Target, a peptidyl-prolyl cis-trans isomerase from Sphingomonadales: MKKALTIFAALSFAIPAAAQDGPEAGAAGSLAWHNNQQSALHILSAADGWHRLEGGVMFRRIAGGGTGPAPTVADEVTLHYTGSFTDGEVFDNSVSRGEPATFPLSRLVEGWQIAVPYMGVGDTAEIVIPAEKAYGLDGRGPIPGGATLLFTIELLGVPSKGV

Starting binder, a nanobody: EVQLLESGGGEVQPGGSLRLSCAASGFTFGNYDMSWYRQAPGKQREWVSIITGGGYINYAESVKGRFTISRDNAKNTLYLQMSSLRAEDTAVYYCARIKNLTTIEDDELIDYWGQGTLVTVKP

The site on the target combines aromatic residues (Tyr81, Phe91, Phe103, Trp112, Tyr135, Phe151) with charged ones (Asp92, Arg97, Arg107) and a loop running from Arg140 to Pro144. The binder reaches it mainly through CDR3, with help from CDR1, CDR2 and the framework. Numbering is sequential along each chain and follows no antibody scheme. Every structure and binding effect here is computed, not measured.

Each step compares one substitution with the baseline, the best design so far.

## Step 1: Y56F

Q: Binder Tyr56, in CDR2, rests against target Phe85, Glu89, Val90 and Phe91 and hydrogen-bonds to the Pro142 backbone. True or false: Y56F is predicted to bind less tightly than the baseline.

A: False; predicted binding is roughly equal, and tyrosine stays. Phenylalanine loses the hydrogen bond and the Val90 contact. Target Arg97 also trades its salt bridge with binder Asp33 for contact with binder Tyr32. The hydroxyl appears dispensable.

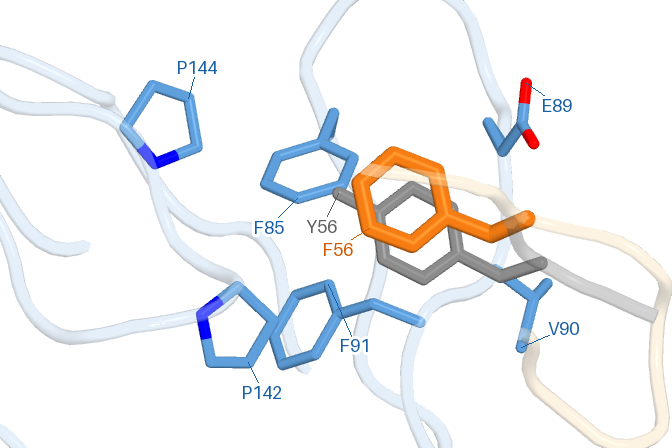
Y56F, with the old side chain gray, the new one orange, and target residues including Phe85, Phe91 and Pro142 blue. Here and below, any dashes link polar atoms that lie close in one sampled model; the text counts only contacts that most of the models share.

## Step 2: L101I

Q: Binder Leu101, in CDR3, touches target Asp92 and Pro142, and its backbone hydrogen-bonds to Tyr135. True or false: L101I makes the nanobody a weaker predicted binder.

A: True, it is predicted to weaken, so leucine stays. The variant cannot be placed reliably on the target, leaving no contacts to interpret. Branching nearer the backbone may fit poorly.

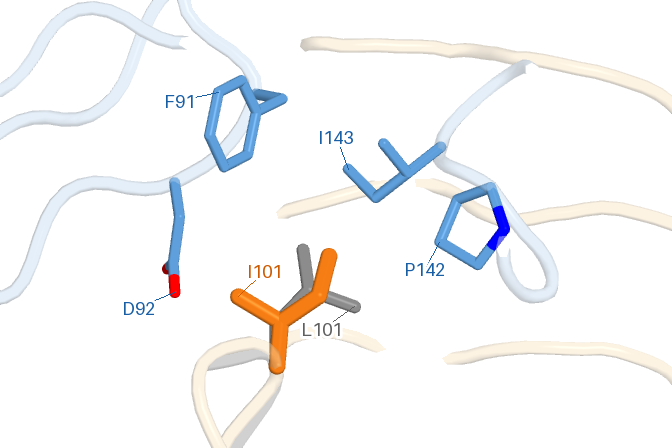
L101I with target Phe91, Asp92, Pro142 and Ile143.

## Step 3: L101V

Q: L101V shortens the same binder leucine, beside target Asp92 and Pro142. Should we expect better or worse binding than the baseline?

A: Worse; predicted binding drops, and the baseline stands. Again the bound arrangement is uncertain. Valine and isoleucine both branch at the beta carbon, which suggests that shape matters as well as hydrophobicity.

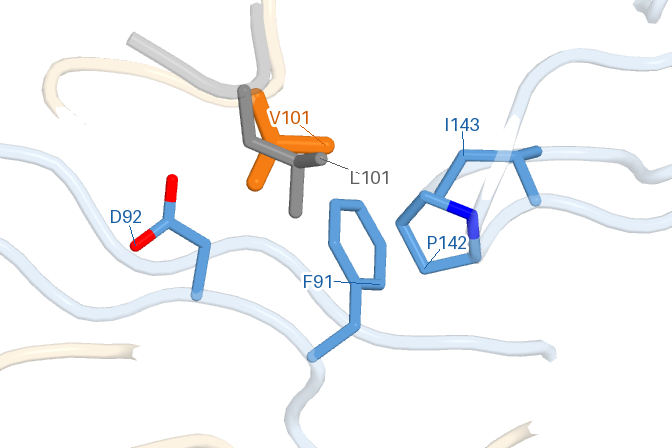
L101V with target Phe91, Asp92, Pro142 and Ile143.

## Step 4: N31Q

Q: Binder Asn31, in CDR1, lies against target Arg97. True or false: the N31Q variant is modelled to bind less tightly.

A: False; modelled binding is roughly equal, and asparagine remains. Glutamine touches the same arginine, so its extra length seems to add nothing.

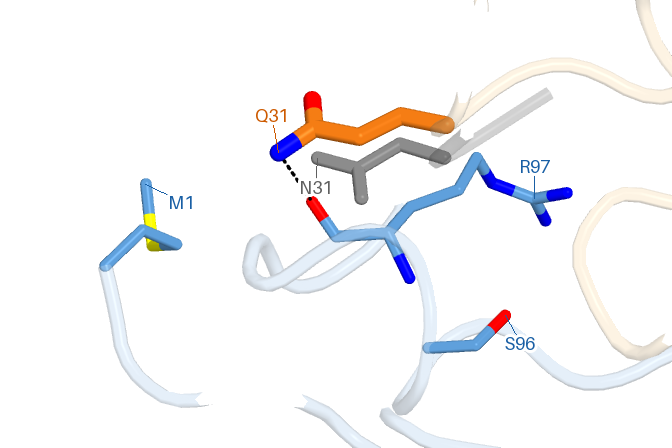
N31Q near target Ser96 and Arg97.

## Step 5: T102V

Q: Binder Thr102, in CDR3, sits among target Tyr81, Trp112 and Phe151, with a backbone-to-backbone hydrogen bond to Val109. True or false: T102V weakens predicted binding.

A: False, predicted binding strengthens, and T102V joins the baseline. Valine keeps the backbone bond and the Trp112 and Phe151 contacts, and touches target Phe103 in place of Tyr81. Exchanging a hydroxyl for a methyl probably spares the cost of burying a polar group in this aromatic pocket.

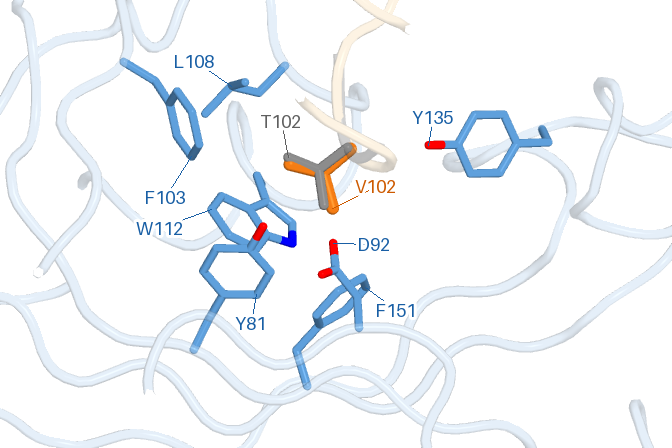
T102V among target residues including Tyr81, Phe103, Trp112 and Phe151.

## Step 6: D33N

Q: Binder Asp33, in CDR1, forms a salt bridge with target Arg97 and lies close to target Asp92. Is D33N predicted to bind better or worse?

A: Better; predicted binding improves greatly, and D33N is carried forward. Asparagine gives up the salt bridge and hydrogen-bonds to the target's Phe91 backbone. CDR3 contacts shift too: the backbones of binder Leu101 and Thr103 gain bonds to target Asp92 and Tyr135, respectively, while some contacts with target Arg107 disappear. Relieving repulsion between the aspartates likely outweighs the lost bridge.

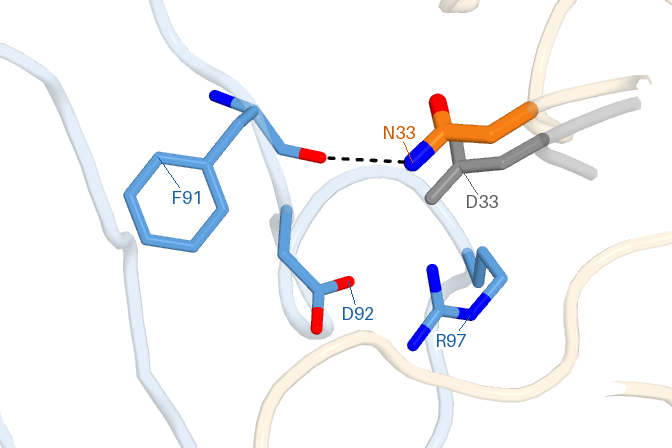
D33N with target Phe91, Asp92 and Arg97.

## Step 7: E108D

Q: Binder Glu108, in CDR3, makes a salt bridge with target Arg107. True or false: E108D is expected to bind less tightly than the baseline.

A: False; expected binding is about equal, so glutamate stays. Aspartate preserves the bridge, and binder Asn31 gains contact with target Ser96. The flexible arginine can apparently reach either acid.

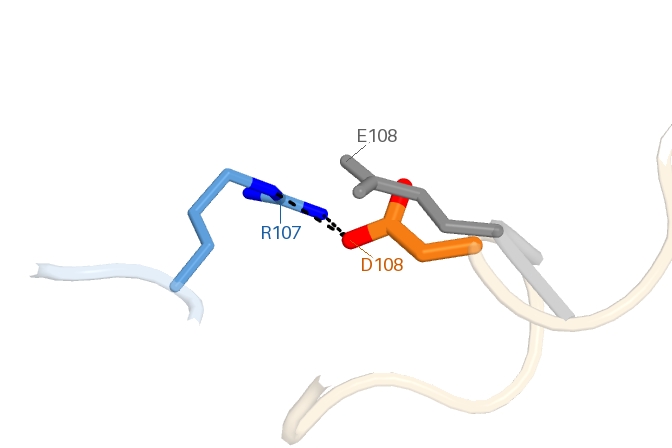
E108D beside target Arg107.

## Step 8: N100H

Q: Binder Asn100, in CDR3, leans on target Phe103. True or false: N100H gives a weaker predicted binder.

A: True, it is predicted to be much weaker and is set aside. Histidine still touches Phe103 and adds hydrogen bonds to target Tyr81 and Arg97. Binder Thr103 leaves target Phe103, and both it and binder Glu105 regain contact with target Arg107. These contacts do not explain so large a loss, though the ring may strain the loop.

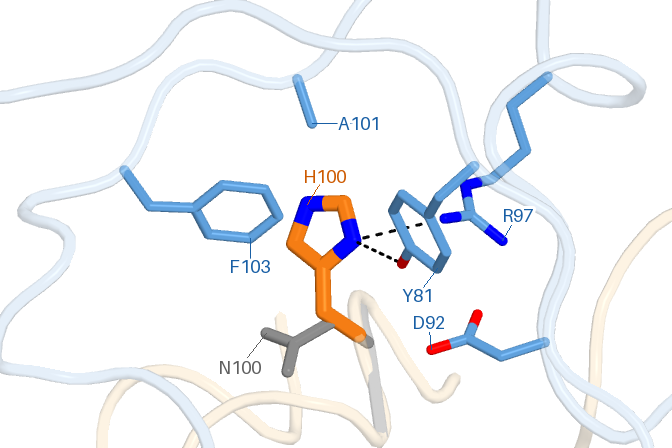
N100H with target residues including Tyr81, Arg97 and Phe103.

## Step 9: N31S

Q: In the current baseline, binder Asn31 hydrogen-bonds to the backbone of target Ser96. If you order N31S, should you expect better or worse binding?

A: Neither; the prediction is about the same, and the baseline holds. Serine touches target Arg97 instead, suggesting that the hydrogen bond is worth little.

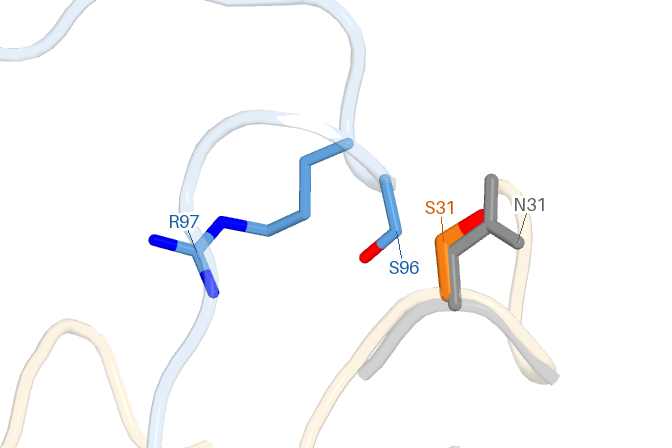
N31S near target Ser96 and Arg97.

## Step 10: I50M

Q: Binder Ile50, in CDR2, sits against target Pro142. True or false: the I50M variant is predicted to bind less tightly.

A: True, predicted binding is looser, and isoleucine is retained. Methionine also reaches Pro142, so the contacts alone give no reason. A stiffer, branched side chain may support the proline ring better.

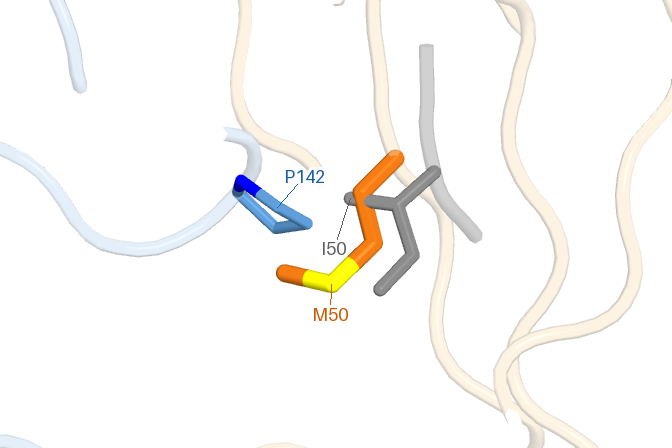
I50M beside target Pro142.

## Step 11: N100Q

Q: N100Q lengthens binder Asn100, the neighbour of target Phe103, by one methylene. True or false: this weakens computed binding.

A: True, computed binding falls sharply, so asparagine stays. Glutamine keeps the Phe103 contact, but target Arg140 loses its hydrogen bond to the binder's Ile104 backbone and its contact with binder Leu109. The added length may displace the rest of CDR3.

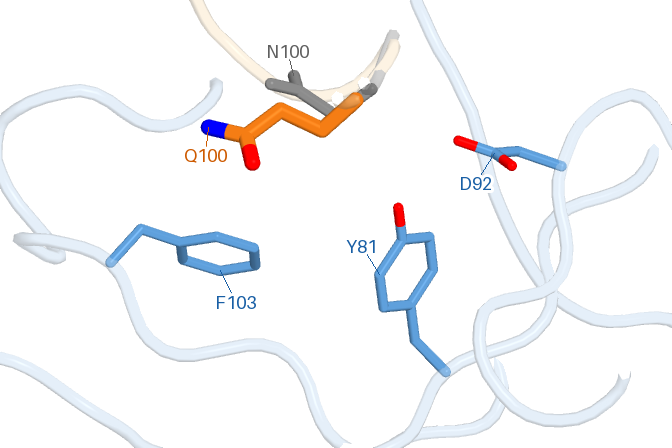
N100Q with target Tyr81, Asp92 and Phe103.

## Step 12: N100P

Q: N100P puts proline where binder Asn100 meets target Phe103. Is predicted binding better or worse than the baseline's?

A: Much worse; predicted binding drops steeply, and the substitution is discarded. No dependable bound structure emerges. Proline restricts the backbone and lacks an amide hydrogen, either of which could upset the loop.

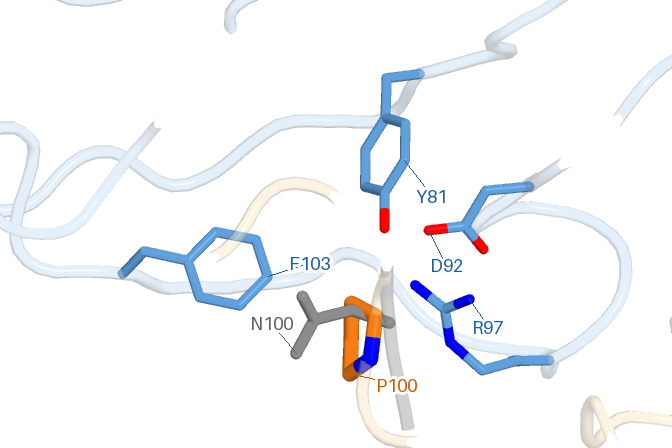
N100P with target Tyr81, Asp92, Arg97 and Phe103.

## Step 13: L101F

Q: Binder Leu101 now touches target Phe91, Asp92 and Pro142, and its backbone bonds to Asp92 and Tyr135. True or false: L101F is modelled to bind less tightly.

A: True, modelled binding is far weaker, and leucine remains. Phenylalanine keeps all these contacts, while binder Val102 gains a backbone bond to target Tyr135 and binder Glu108 settles against target Arg107. Nothing there accounts for the loss. Together with the isoleucine and valine results, it suggests a space closely matched to leucine.

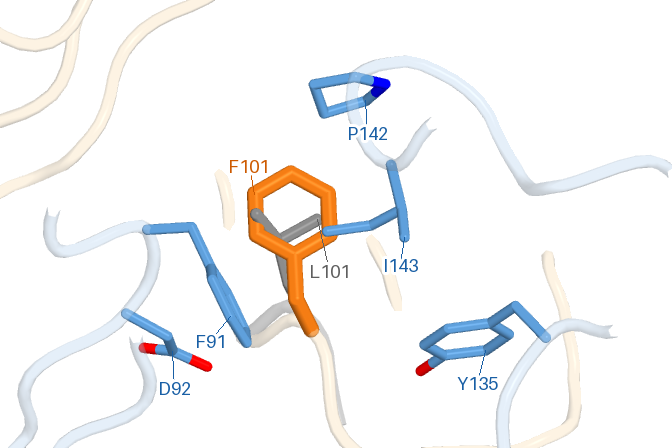
L101F with target Phe91, Asp92, Tyr135, Pro142 and Ile143.

## Step 14: N100S

Q: N100S trims binder Asn100, next to target Phe103, to a smaller polar residue. True or false: the nanobody becomes a weaker predicted binder.

A: True, it is predicted to weaken, and the baseline is unchanged. Serine still touches Phe103, and binder Asn31 picks up target Arg97. The loss is milder than with histidine, glutamine or proline, so a small residue may be easier to accommodate while still lacking asparagine's fit.

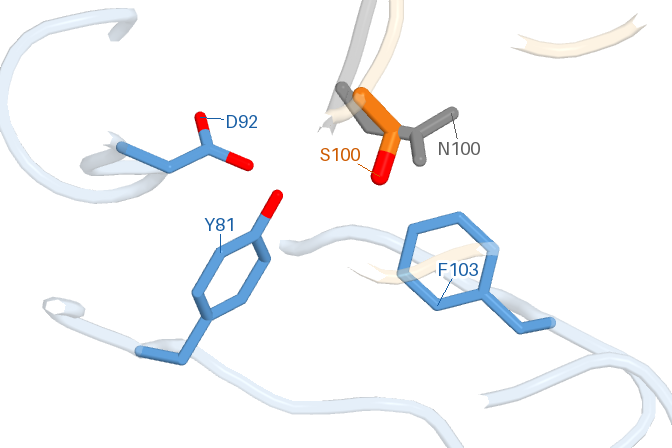
N100S with target Tyr81, Asp92 and Phe103.

## Step 15: G54D

Q: Binder Gly54, in CDR2, makes no consistent contact with the target. Should G54D be expected to bind better or worse?

A: Better; predicted binding improves, and G54D enters the baseline. Aspartate reaches target Val90. Binder Asn33 also gains a hydrogen bond to target Asp92, and binder Asn31 touches target Ser96. The new side chain probably extends the interface and may steady CDR2.

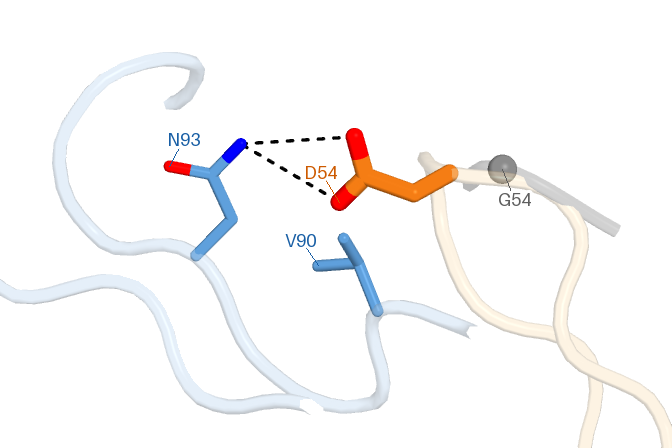
G54D near target Val90 and Asn93.

## Step 16: L109F

Q: Binder Leu109, in CDR3, only grazes target Arg140. True or false: L109F is predicted to bind less tightly than the baseline.

A: False; it is predicted to bind more tightly and is kept. The ring lies against target Tyr135, Arg140 and Pro142. Binder Leu101 gains target Ile143, the binder's Val102 backbone bonds to Tyr135, and binder Asp106 exchanges its Arg140 salt bridge for simple contact. The broader side chain likely fills space that leucine leaves open.

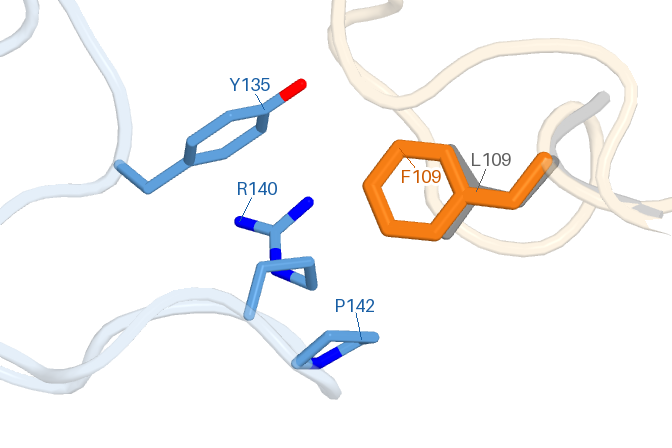
L109F with target Tyr135, Arg140 and Pro142.

## Step 17: N31V

Q: Binder Asn31 now rests on target Ser96. True or false: N31V weakens predicted binding.

A: False; the prediction barely shifts, and asparagine stays. Valine touches target Arg97, which loses a hydrogen bond to the binder's Lys99 backbone. As with glutamine and serine, the position appears tolerant.

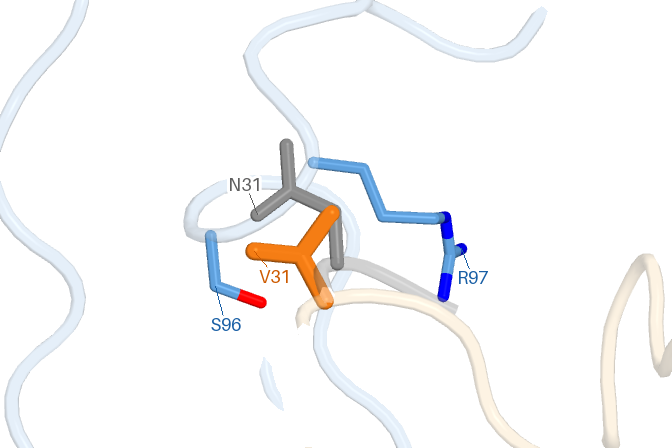
N31V near target Ser96 and Arg97.

## Step 18: I104S

Q: Binder Ile104, in CDR3, touches target Arg107 and Leu108, and its backbone hydrogen-bonds to Arg140 and the Arg107 backbone. Is I104S predicted to bind better or worse?

A: Neither; predicted binding is about the same, so isoleucine remains. Serine keeps both backbone bonds and replaces the packing with a hydrogen bond to the Leu108 backbone. The main chain may do most of the work here.

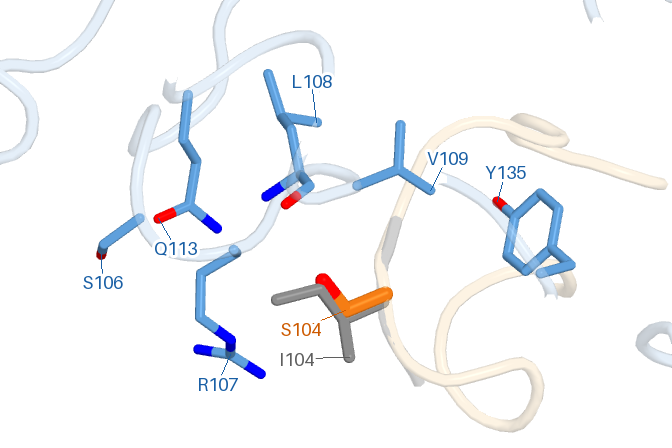
I104S with target residues including Arg107, Leu108 and Val109.

## What this target wants

The best design carries D33N+G54D+T102V+L109F and is predicted to bind far better than the start: EVQLLESGGGEVQPGGSLRLSCAASGFTFGNYNMSWYRQAPGKQREWVSIITGDGYINYAESVKGRFTISRDNAKNTLYLQMSSLRAEDTAVYYCARIKNLVTIEDDEFIDYWGQGTLVTVKP

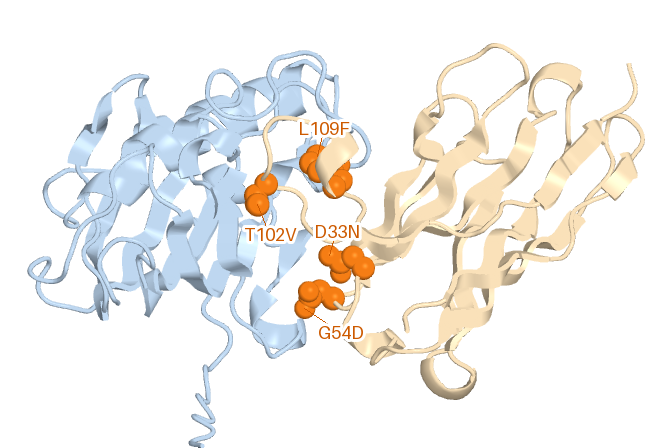
The whole final complex, with the target pale blue, the binder pale orange, and side chains that differ from the start as orange spheres.

The predictions favor a CDR3 that fits the target's aromatic surface closely. On the binder, that means asparagine at 100, leucine at 101, a small nonpolar valine at 102, and an aromatic ring at 109 against target Tyr135, Arg140 and Pro142. Backbone hydrogen bonds from binder positions 101 to 104 accompany this packing.

Around that core, binder Trp47, Ile50, Tyr56 and Asn58 gather at target Pro142, with isoleucine preferred to methionine at 50. The predictions also favor a neutral amide at binder position 33, near target Asp92, and aspartate at 54, which in the final model touches target Val90 and hydrogen-bonds to Asn93. There is more freedom at binder position 31, while 56 accepts phenylalanine, 104 serine and 108 aspartate.

The predictions argue against an acid at binder position 33, a larger, smaller or proline residue at 100, and beta-branching or a phenyl ring at 101. At 100 and 101, even variants that gain contacts can lose predicted affinity, so fit appears to matter more than added contacts.